The target is an XRE family transcriptional regulator from Bacillota.

Target sequence: MNKKLFEDIGKRVKKRRIELGYTQEYLAEKMDVSIQMISGTESGKKALKLENFIKFCEILETTPDYLIKGRDPASILIEEMERLTDTQIERINAVIKQCIEMCKEQNEQ

Starting binder sequence: MSEEQERRERSIRRLERILRLVESLEDLAELLASIFKEEVRKNGGSDEHAEKTLQMAIIIIRLISLLASAREEVLERLEEAEEALAA

Predicted complex (target, then binder):
């Protein structure tokens, strides 16, 4: 369970680093830590101390919510949708389509 | 055939259902934006009414942007899943 958490955090740290165009060496220099600390964090093999977690957030221009939970708004929305059953998704979609059809009929006045 | 292939196919079908939901929500949000645009056209009179209508339009535009981002992410997940199945 905690291993999964650190693996997910590491993936997001790596993804964000690559989006910014940073090498592991550059990130290690900016954070004043070893390259091994960066690679261990990105692989999920190294537990994060709070001080280093804060540095990751600041230097990678991201938030604790994103690193821990993947809480960019689009990812949050998809996670909520993934909690729904297939039947619930189909029912919601059918209701939305009915709403759209009703509104289109009224607008053709 | 293999259990792994069946699992990947179920994952693809689930992502496709989620994609359809996101697309339906996008359609609804665009319809709402059209309704508020028409209300502004008909009733542009009071400063308070115009301000509230603008605030609602901004919220809907942000919702449309969020749904477009979610659609792009689901499409990326679908592409990855389909590539894994083809391998």
């Amino acid at each position: 369970m905690n291993k999964k958490l650190f693996e997910d955090i590491g993936k997001r740290v790596k993804k964000r680093r690559i989006e910014l165009g940073y090498t592991q060496e550059y990130l290690a220099e900016k954070m004043d830590v070893s390259i091994q600390m960066i690679s261990g964090t990105e692989s999920g093999k190294k537990a994060l101390k709070l001080e280093n977690f804060i540095k990751f957030c600041e230097i990678l221009e991201t938030t604790p919510d994103y690193l821990i939970k993947g809480r960019d708004p689009a990812s949050i929305l998809i996670e909520e949708m993934e909690r729904l059953t297939d039947t619930q998704i189909e029912r919601i979609n059918a209701v939305i389509k009915q709403c759209i059809e009703m509104c289109k009929e009224q607008n053709e006045q | 055939m293999s259990e792994e292939q069946e699992r990947r196919e179920r994952s693809i079908r689930r992502l496709e259902r989620i994609l359809r939901l996101v697309e339906s929500l996008e359609d609804l949000a665009e319809l709402l934006a059209s309704i508020f645009k028409e209300e502004v056209r008909k009733n542009g009179g009071s400063d308070e009414h115009a301000e509230k209508t603008l605030q609602m339009a901004i919220i809907i535009i942000r919702l449309i942007s969020l749904l477009a981002s979610a659609r792009e992410e689901v499409l990326e997940r679908l592409e990855e899943a389909e590539e894994a199945l083809a391998a």

All structures and binding effects here are model predictions, and experiments might show otherwise.

## Step 1: positions 18, 70 and 74

Which way does affinity move with the binder replacements p.Ile18Leu, p.Ala70Asp and p.Val74Glu?

Result: Downward, in the prediction. An isomer swap in the first helix accompanies new acids in the second. Neither design docks reliably, so contacts cannot explain the drop. The starting design remains the incumbent, the best so far.

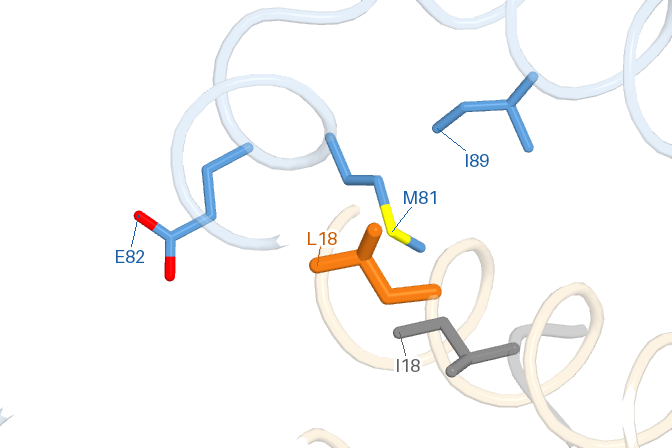
Binder p.Ile18Leu with target Met81, Glu82 and Ile89, showing the old side chain in gray, the new in orange and target residues in blue. Here and below, any dashes link polar atoms that lie close in one sampled model; some don't hold up in repeat predictions, and the text doesn't count them.

## Step 2: positions 25, 73 and 77

Consider p.Leu25Ile, p.Glu73Ala and p.Arg77Gly. Do they raise, lower or preserve binding?

Result: They roughly preserve predicted binding. The second helix loses opposite charges, but with docking still uncertain, this says little about their value. The incumbent stays.

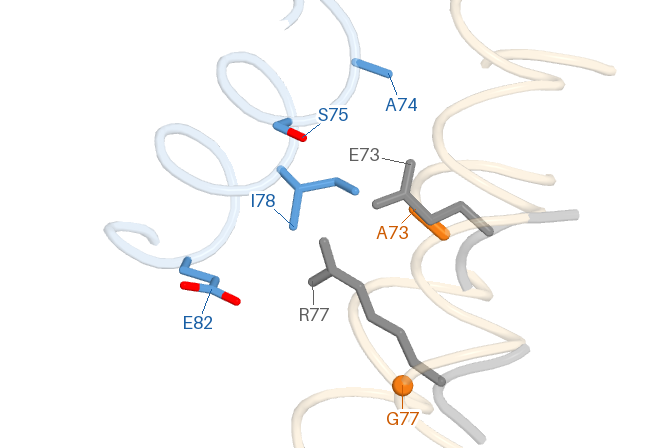
Binder p.Glu73Ala and p.Arg77Gly with target Ala74, Ser75, Ile78 and Glu82.

## Step 3: positions 24 and 70

Is the variant with p.Ser24Met and p.Ala70Leu worth pursuing?

Result: No, it is predicted to bind worse. A small residue on each helix becomes bulkier and more hydrophobic, yet no dependable binding arrangement emerges. Both replacements are dropped.

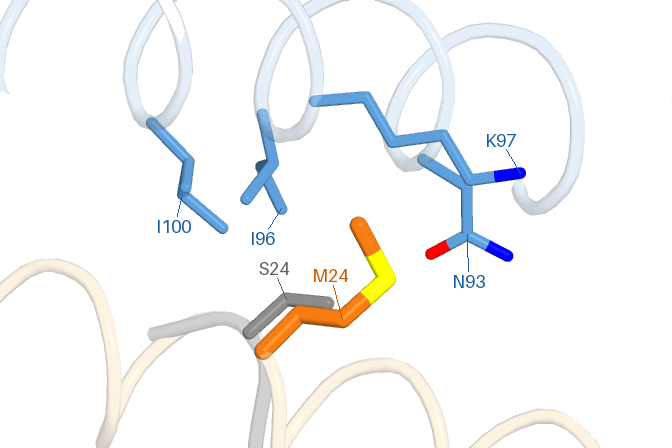
Binder p.Ser24Met with target Asn93, Ile96, Lys97 and Ile100.

## Step 4: positions 21 and 73

Where does affinity go with p.Leu21Phe and p.Glu73Asp?

Result: Computed affinity falls. The first helix gains an aromatic ring and the second has an acid shortened. Placement on the target remains unresolved, leaving the cause open and the incumbent unchanged.

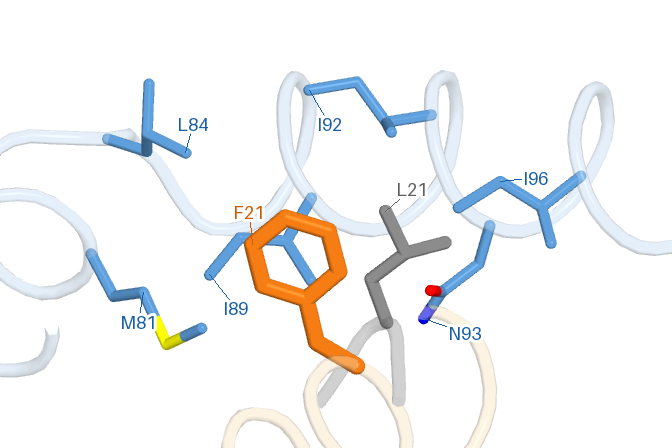
Binder p.Leu21Phe with target Met81, Ile89, Ile92 and Asn93.

## Step 5: positions 18 and 69

Consider p.Ile18Tyr and p.Ser69Leu. What happens to binding?

Result: It is predicted to weaken. Each helix gains bulk, but there are no trustworthy contacts to interpret. Neither replacement is kept.

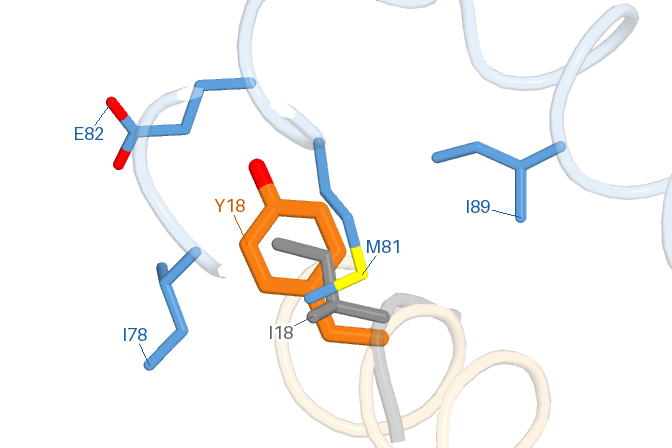
Binder p.Ile18Tyr with target Ile78, Met81, Glu82 and Ile89, the old binder overlaid on the new pose.

## Step 6: positions 17, 66 and 74

Does the combination of p.Arg17Tyr, p.Leu66Arg and p.Val74Thr merit pursuit?

Result: No, modelled binding is worse. The first helix loses a positive charge while the second becomes more polar. Docking stays too uncertain to show why this fares poorly, and the incumbent holds.

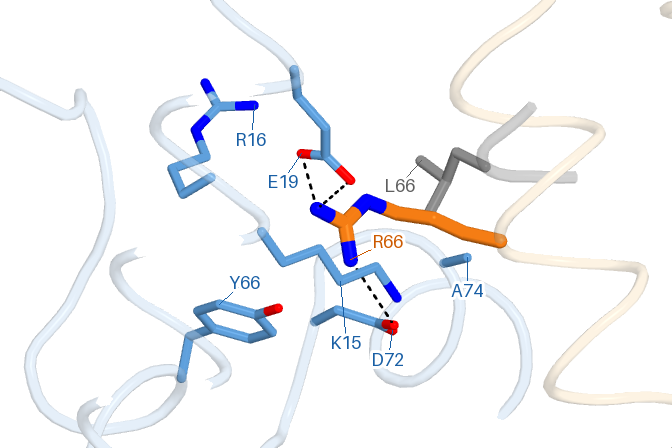
Binder p.Leu66Arg with target Arg16, Glu19, Asp72 and Ala74, the old binder overlaid on the new pose.

## Step 7: positions 14 and 77

In which direction do p.Arg14Leu and p.Arg77Asn move affinity?

Result: Downward, by prediction. Each helix gives up an arginine, with no credible interface before or after to account for the loss. Both replacements are discarded.

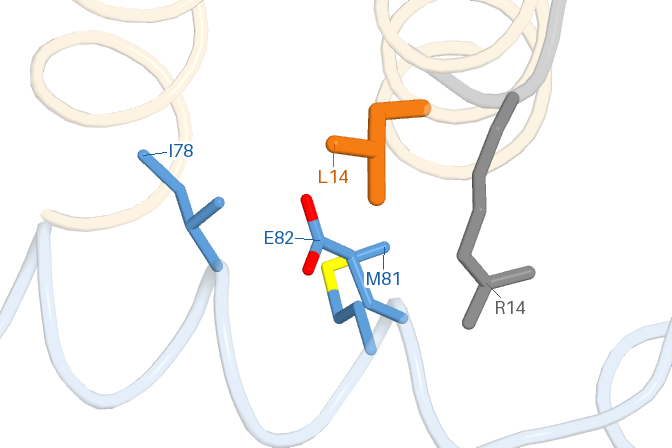
Binder p.Arg14Leu with target Ile78, Met81 and Glu82, the old binder overlaid on the new pose.

## Step 8: positions 27 and 31

Consider p.Asp27Glu and p.Leu31Gln. Do they raise, lower or preserve binding?

Result: They raise predicted binding greatly, and a well-defined complex appears. On the binder's first helix, Glu27 rests against target Ile100 and forms a salt bridge with Lys104. Binder Gln31 lies against target Cys103 and Lys104 and hydrogen-bonds to Asn107.

Glutamate reaches farther than aspartate, and glutamine offers an amide that leucine lacks. Together they plausibly fix the binder's position along the target's last helix, though their contributions cannot be separated. This variant becomes the incumbent.

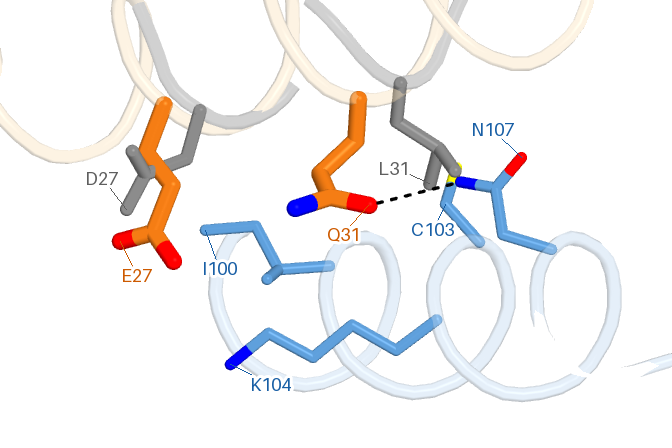
Binder p.Asp27Glu and p.Leu31Gln with target Ile100, Cys103, Lys104 and Asn107.

## Step 9: positions 31, 34 and 76

Is the variant with p.Gln31Arg, p.Ser34Lys and p.Glu76Ala worth pursuing?

Result: Not for binding, which is predicted to be about unchanged. Binder Arg31 keeps glutamine's packing, but loses the hydrogen bond to target Asn107 and brings positive charge near target Lys104, whose salt bridge with binder Glu27 disappears. Binder position 34 only grazes Asn107 either way, and 76 makes no lasting contact.

Binder Leu21 newly touches target Ile92, which might compensate, but the contacts do not fully explain the tie. The incumbent stays.

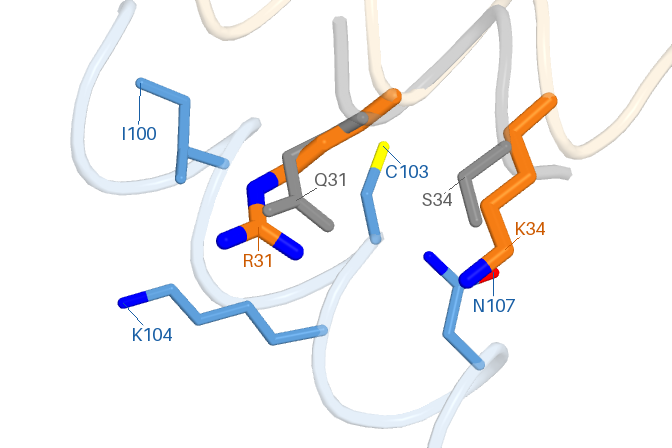
Binder p.Gln31Arg and p.Ser34Lys with target Ile100, Cys103, Lys104 and Asn107.

## Step 10: positions 35, 73 and 76

Which way does affinity move with p.Ile35Val, p.Glu73Asp and p.Glu76Ile?

Result: Down, as modelled. The smaller binder Val35 keeps target Cys103 but no longer packs against Gln106 or Asn107, despite a backbone hydrogen bond to the latter. Binder Asp73 loses glutamate's hydrogen bond to target Ser75 and its contact with Ile78, while staying near the like-charged Asp72. Position 76 remains uninvolved.

Binder Arg17 also loses its salt bridge to target Glu90, although binder Leu21 gains target Ile92. Shortened reach is a likely cost, and the set is dropped.

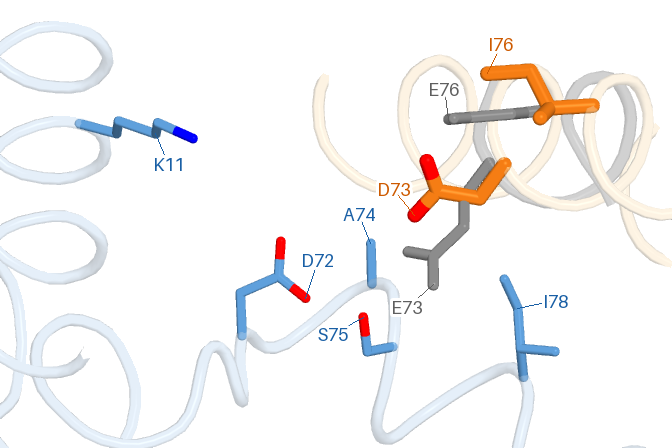
Binder p.Glu73Asp and p.Glu76Ile with target Asp72, Ala74, Ser75 and Ile78.

## Step 11: positions 17, 20 and 25

Consider p.Arg17Glu, p.Arg20His and p.Leu25Arg, all in the first helix. How does binding respond?

Result: Predicted binding falls sharply, and reliable docking is lost. In the incumbent, binder Arg17 forms salt bridges with target Asp86 and Glu90, Leu25 sits against target Ile96, and Arg20 merely brushes target Asn93.

Glu17 would face an acidic patch, and Arg25 would put charge into a hydrophobic contact. Either could be damaging, but neither is tested alone. The incumbent stands.

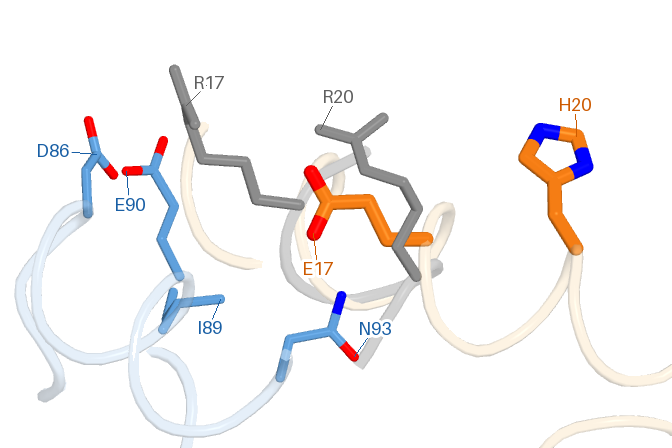
Binder p.Arg17Glu and p.Arg20His with target Asp86, Ile89, Glu90 and Asn93, the variant overlaid on the earlier design's pose.

## Step 12: position 38

Is the p.Glu38Lys variant worth pursuing?

Result: Yes, it is predicted to bind better. Binder Glu38, late in the first helix, has no persistent target contact, whereas Lys38 hydrogen-bonds to the backbone of target Asn107. Lysine's amine can donate to a backbone carbonyl, as a carboxylate cannot, which probably explains the gain. This lone replacement joins the incumbent.

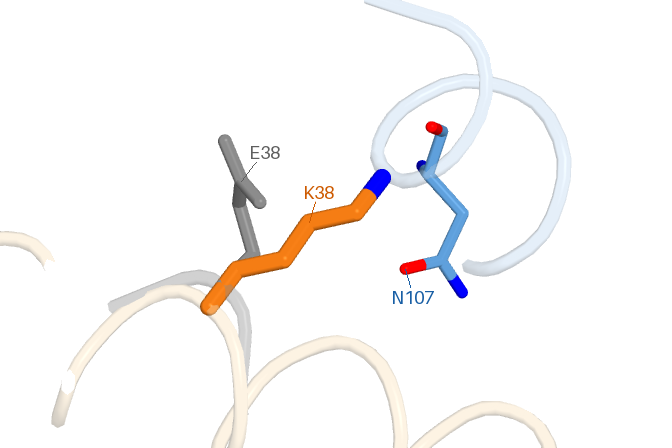
Binder p.Glu38Lys with target Asn107, the old binder overlaid on the new pose.

## Step 13: position 73

In which direction does p.Glu73Pro move affinity?

Result: Downward, in the model. Binder Glu73 hydrogen-bonds to target Ser75 and packs against it and Ile78. Proline loses these contacts and may also distort the second helix. Escaping the nearby negative charge of target Asp72 is apparently not enough, even with binder Leu21 again touching target Ile92. Glutamate stays.

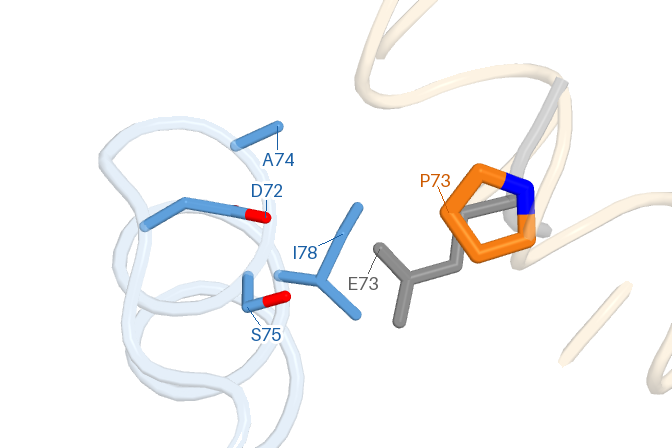
Binder p.Glu73Pro with target Asp72, Ala74, Ser75 and Ile78.

## Step 14: positions 22, 66 and 73

Consider p.Val22Ile, p.Leu66Ile and p.Glu73Gln. Do they raise, lower or preserve binding?

Result: They raise computed binding. Binder position 22 still packs against target Met81, and 66 against target Pro73 and Ala74. Binder Gln73 gives up target Ser75 but keeps Ile78 and hydrogen-bonds to Asp72.

Turning a repulsive acid into a donor of similar length is an appealing explanation, though the isoleucines may contribute. All three enter the incumbent.

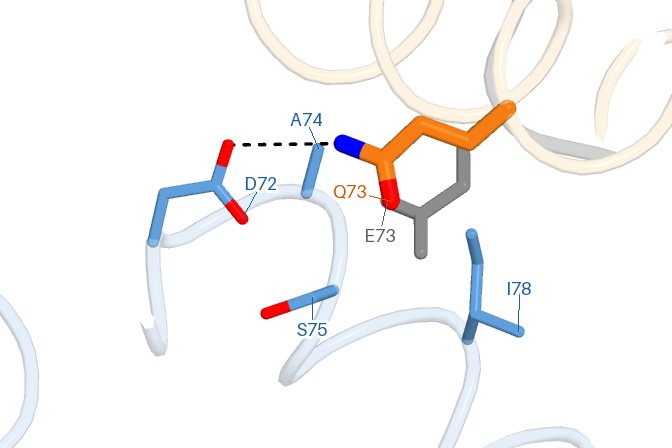
Binder p.Glu73Gln with target Asp72, Ala74, Ser75 and Ile78.

## Step 15: positions 28 and 73

Does the variant with p.Leu28Tyr and p.Gln73Leu merit pursuit?

Result: No, it is expected to bind worse. Binder Tyr28 retains leucine's contacts with target Ile96, Cys99 and Ile100 and adds Cys103. Binder Leu73 touches target Ala74 and Ile78 but cannot hydrogen-bond to Asp72. Elsewhere, binder Ile66 loses target Ala74 and binder Leu21 gains target Ile92.

The ring may fit awkwardly, or the lost hydrogen bond may matter; added contacts do not guarantee a gain. The incumbent is retained.

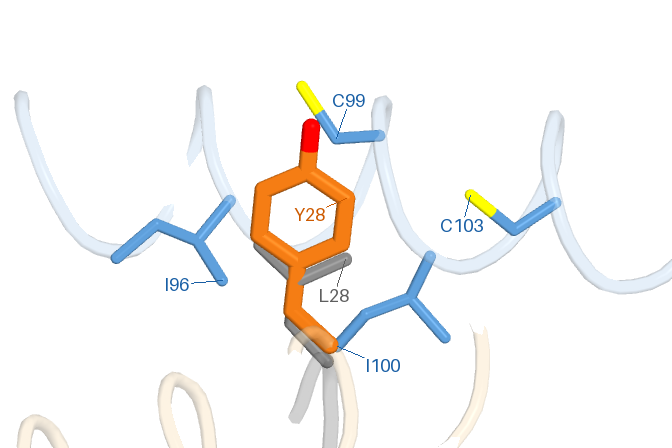
Binder p.Leu28Tyr with target Ile96, Cys99, Ile100 and Cys103.

## Step 16: positions 73 and 74

Where does affinity go with p.Gln73Met and p.Val74Tyr?

Result: Predicted affinity stays about where it is. Both binder positions keep their packing against target Ile78. Met73 forfeits the hydrogen bond to target Asp72, while Tyr74 reaches target Glu82, adding packing and a hydrogen bond. Loss and gain may cancel, and neither replacement is carried forward.

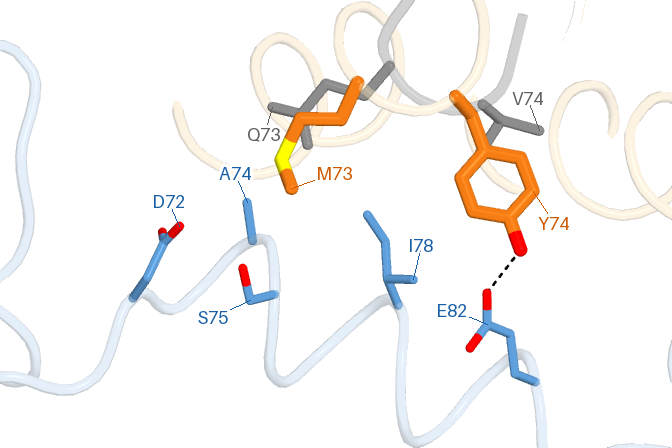
Binder p.Gln73Met and p.Val74Tyr with target Asp72, Ile78 and Glu82.

## Step 17: positions 14, 56 and 72

Consider p.Arg14Lys, p.Met56Arg and p.Glu72Arg. What happens to binding?

Result: It is predicted to strengthen. Binder Lys14 preserves arginine's salt bridge to target Asp86 and its hydrogen bonds to the backbone of Glu82 and Leu84, and adds packing against Glu82 and Ile89.

Binder positions 56 and 72, in the second helix, make no stable target contact before or after. Lysine may fit more snugly, but indirect effects of the added positive charge remain possible. All three are kept.

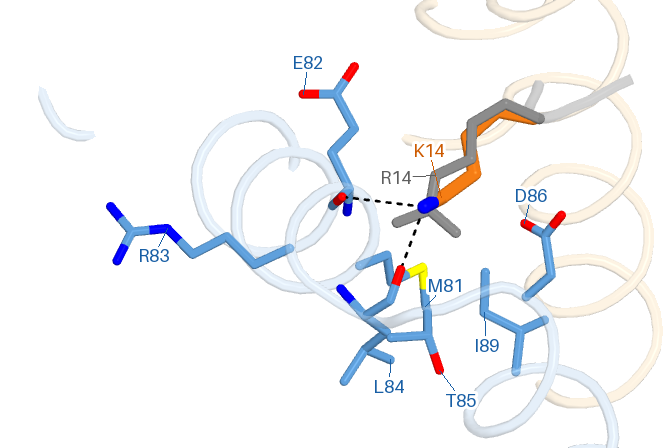
Binder p.Arg14Lys with target Glu82, Leu84, Asp86 and Ile89.

## What this target wants

The best design combines steps 8, 12, 14 and 17. It is predicted to bind far better than the start, with a confidently modelled interface.

Final binder sequence: MSEEQERRERSIRKLERILRLIESLEELAEQLASIFKKEVRKNGGSDEHAEKTLQRAIIIIRLISILASARRQVLERLEEAEEALAA

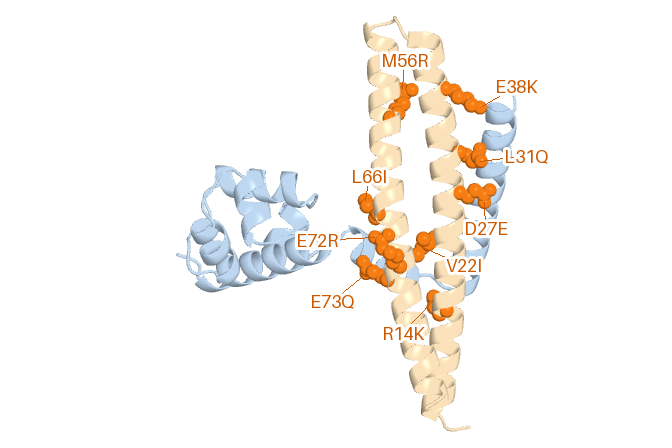
The whole final complex, with the target pale blue, the binder pale orange and side chains that differ from the start as orange spheres.

The predictions favor a first helix with a hydrophobic stripe and polar anchors. Binder Ile18, Leu21, Ile22, Leu25, Leu28, Leu32 and Ile35 cover the target from Met81 through Ile96 to Cys103. At one end, positive side chains at binder 14 and 17 meet the acidic patch of target Asp86 and Glu90. Toward the other, binder Glu27 pairs with target Lys104, while binder Gln31, Ser34 and Lys38 hydrogen-bond to target Asn107. Between them, binder Ser24 bonds to target Asn93.

On the second helix, the predictions favor compact hydrophobic residues at 66, 70 and 74 against target Pro73, Ala74 and Ile78, although 74 appears to tolerate tyrosine. Binder Arg77 pairs with target Glu82, and neutral, polar Gln73 bonds to target Asp72 and Ser75 in the final model.

The predictions disfavor proline at binder 73. Less certainly, since these replacements come in groups, they argue against an acid at 17, charge at 25, an aromatic ring at 28, and shorter side chains at 35 and 73.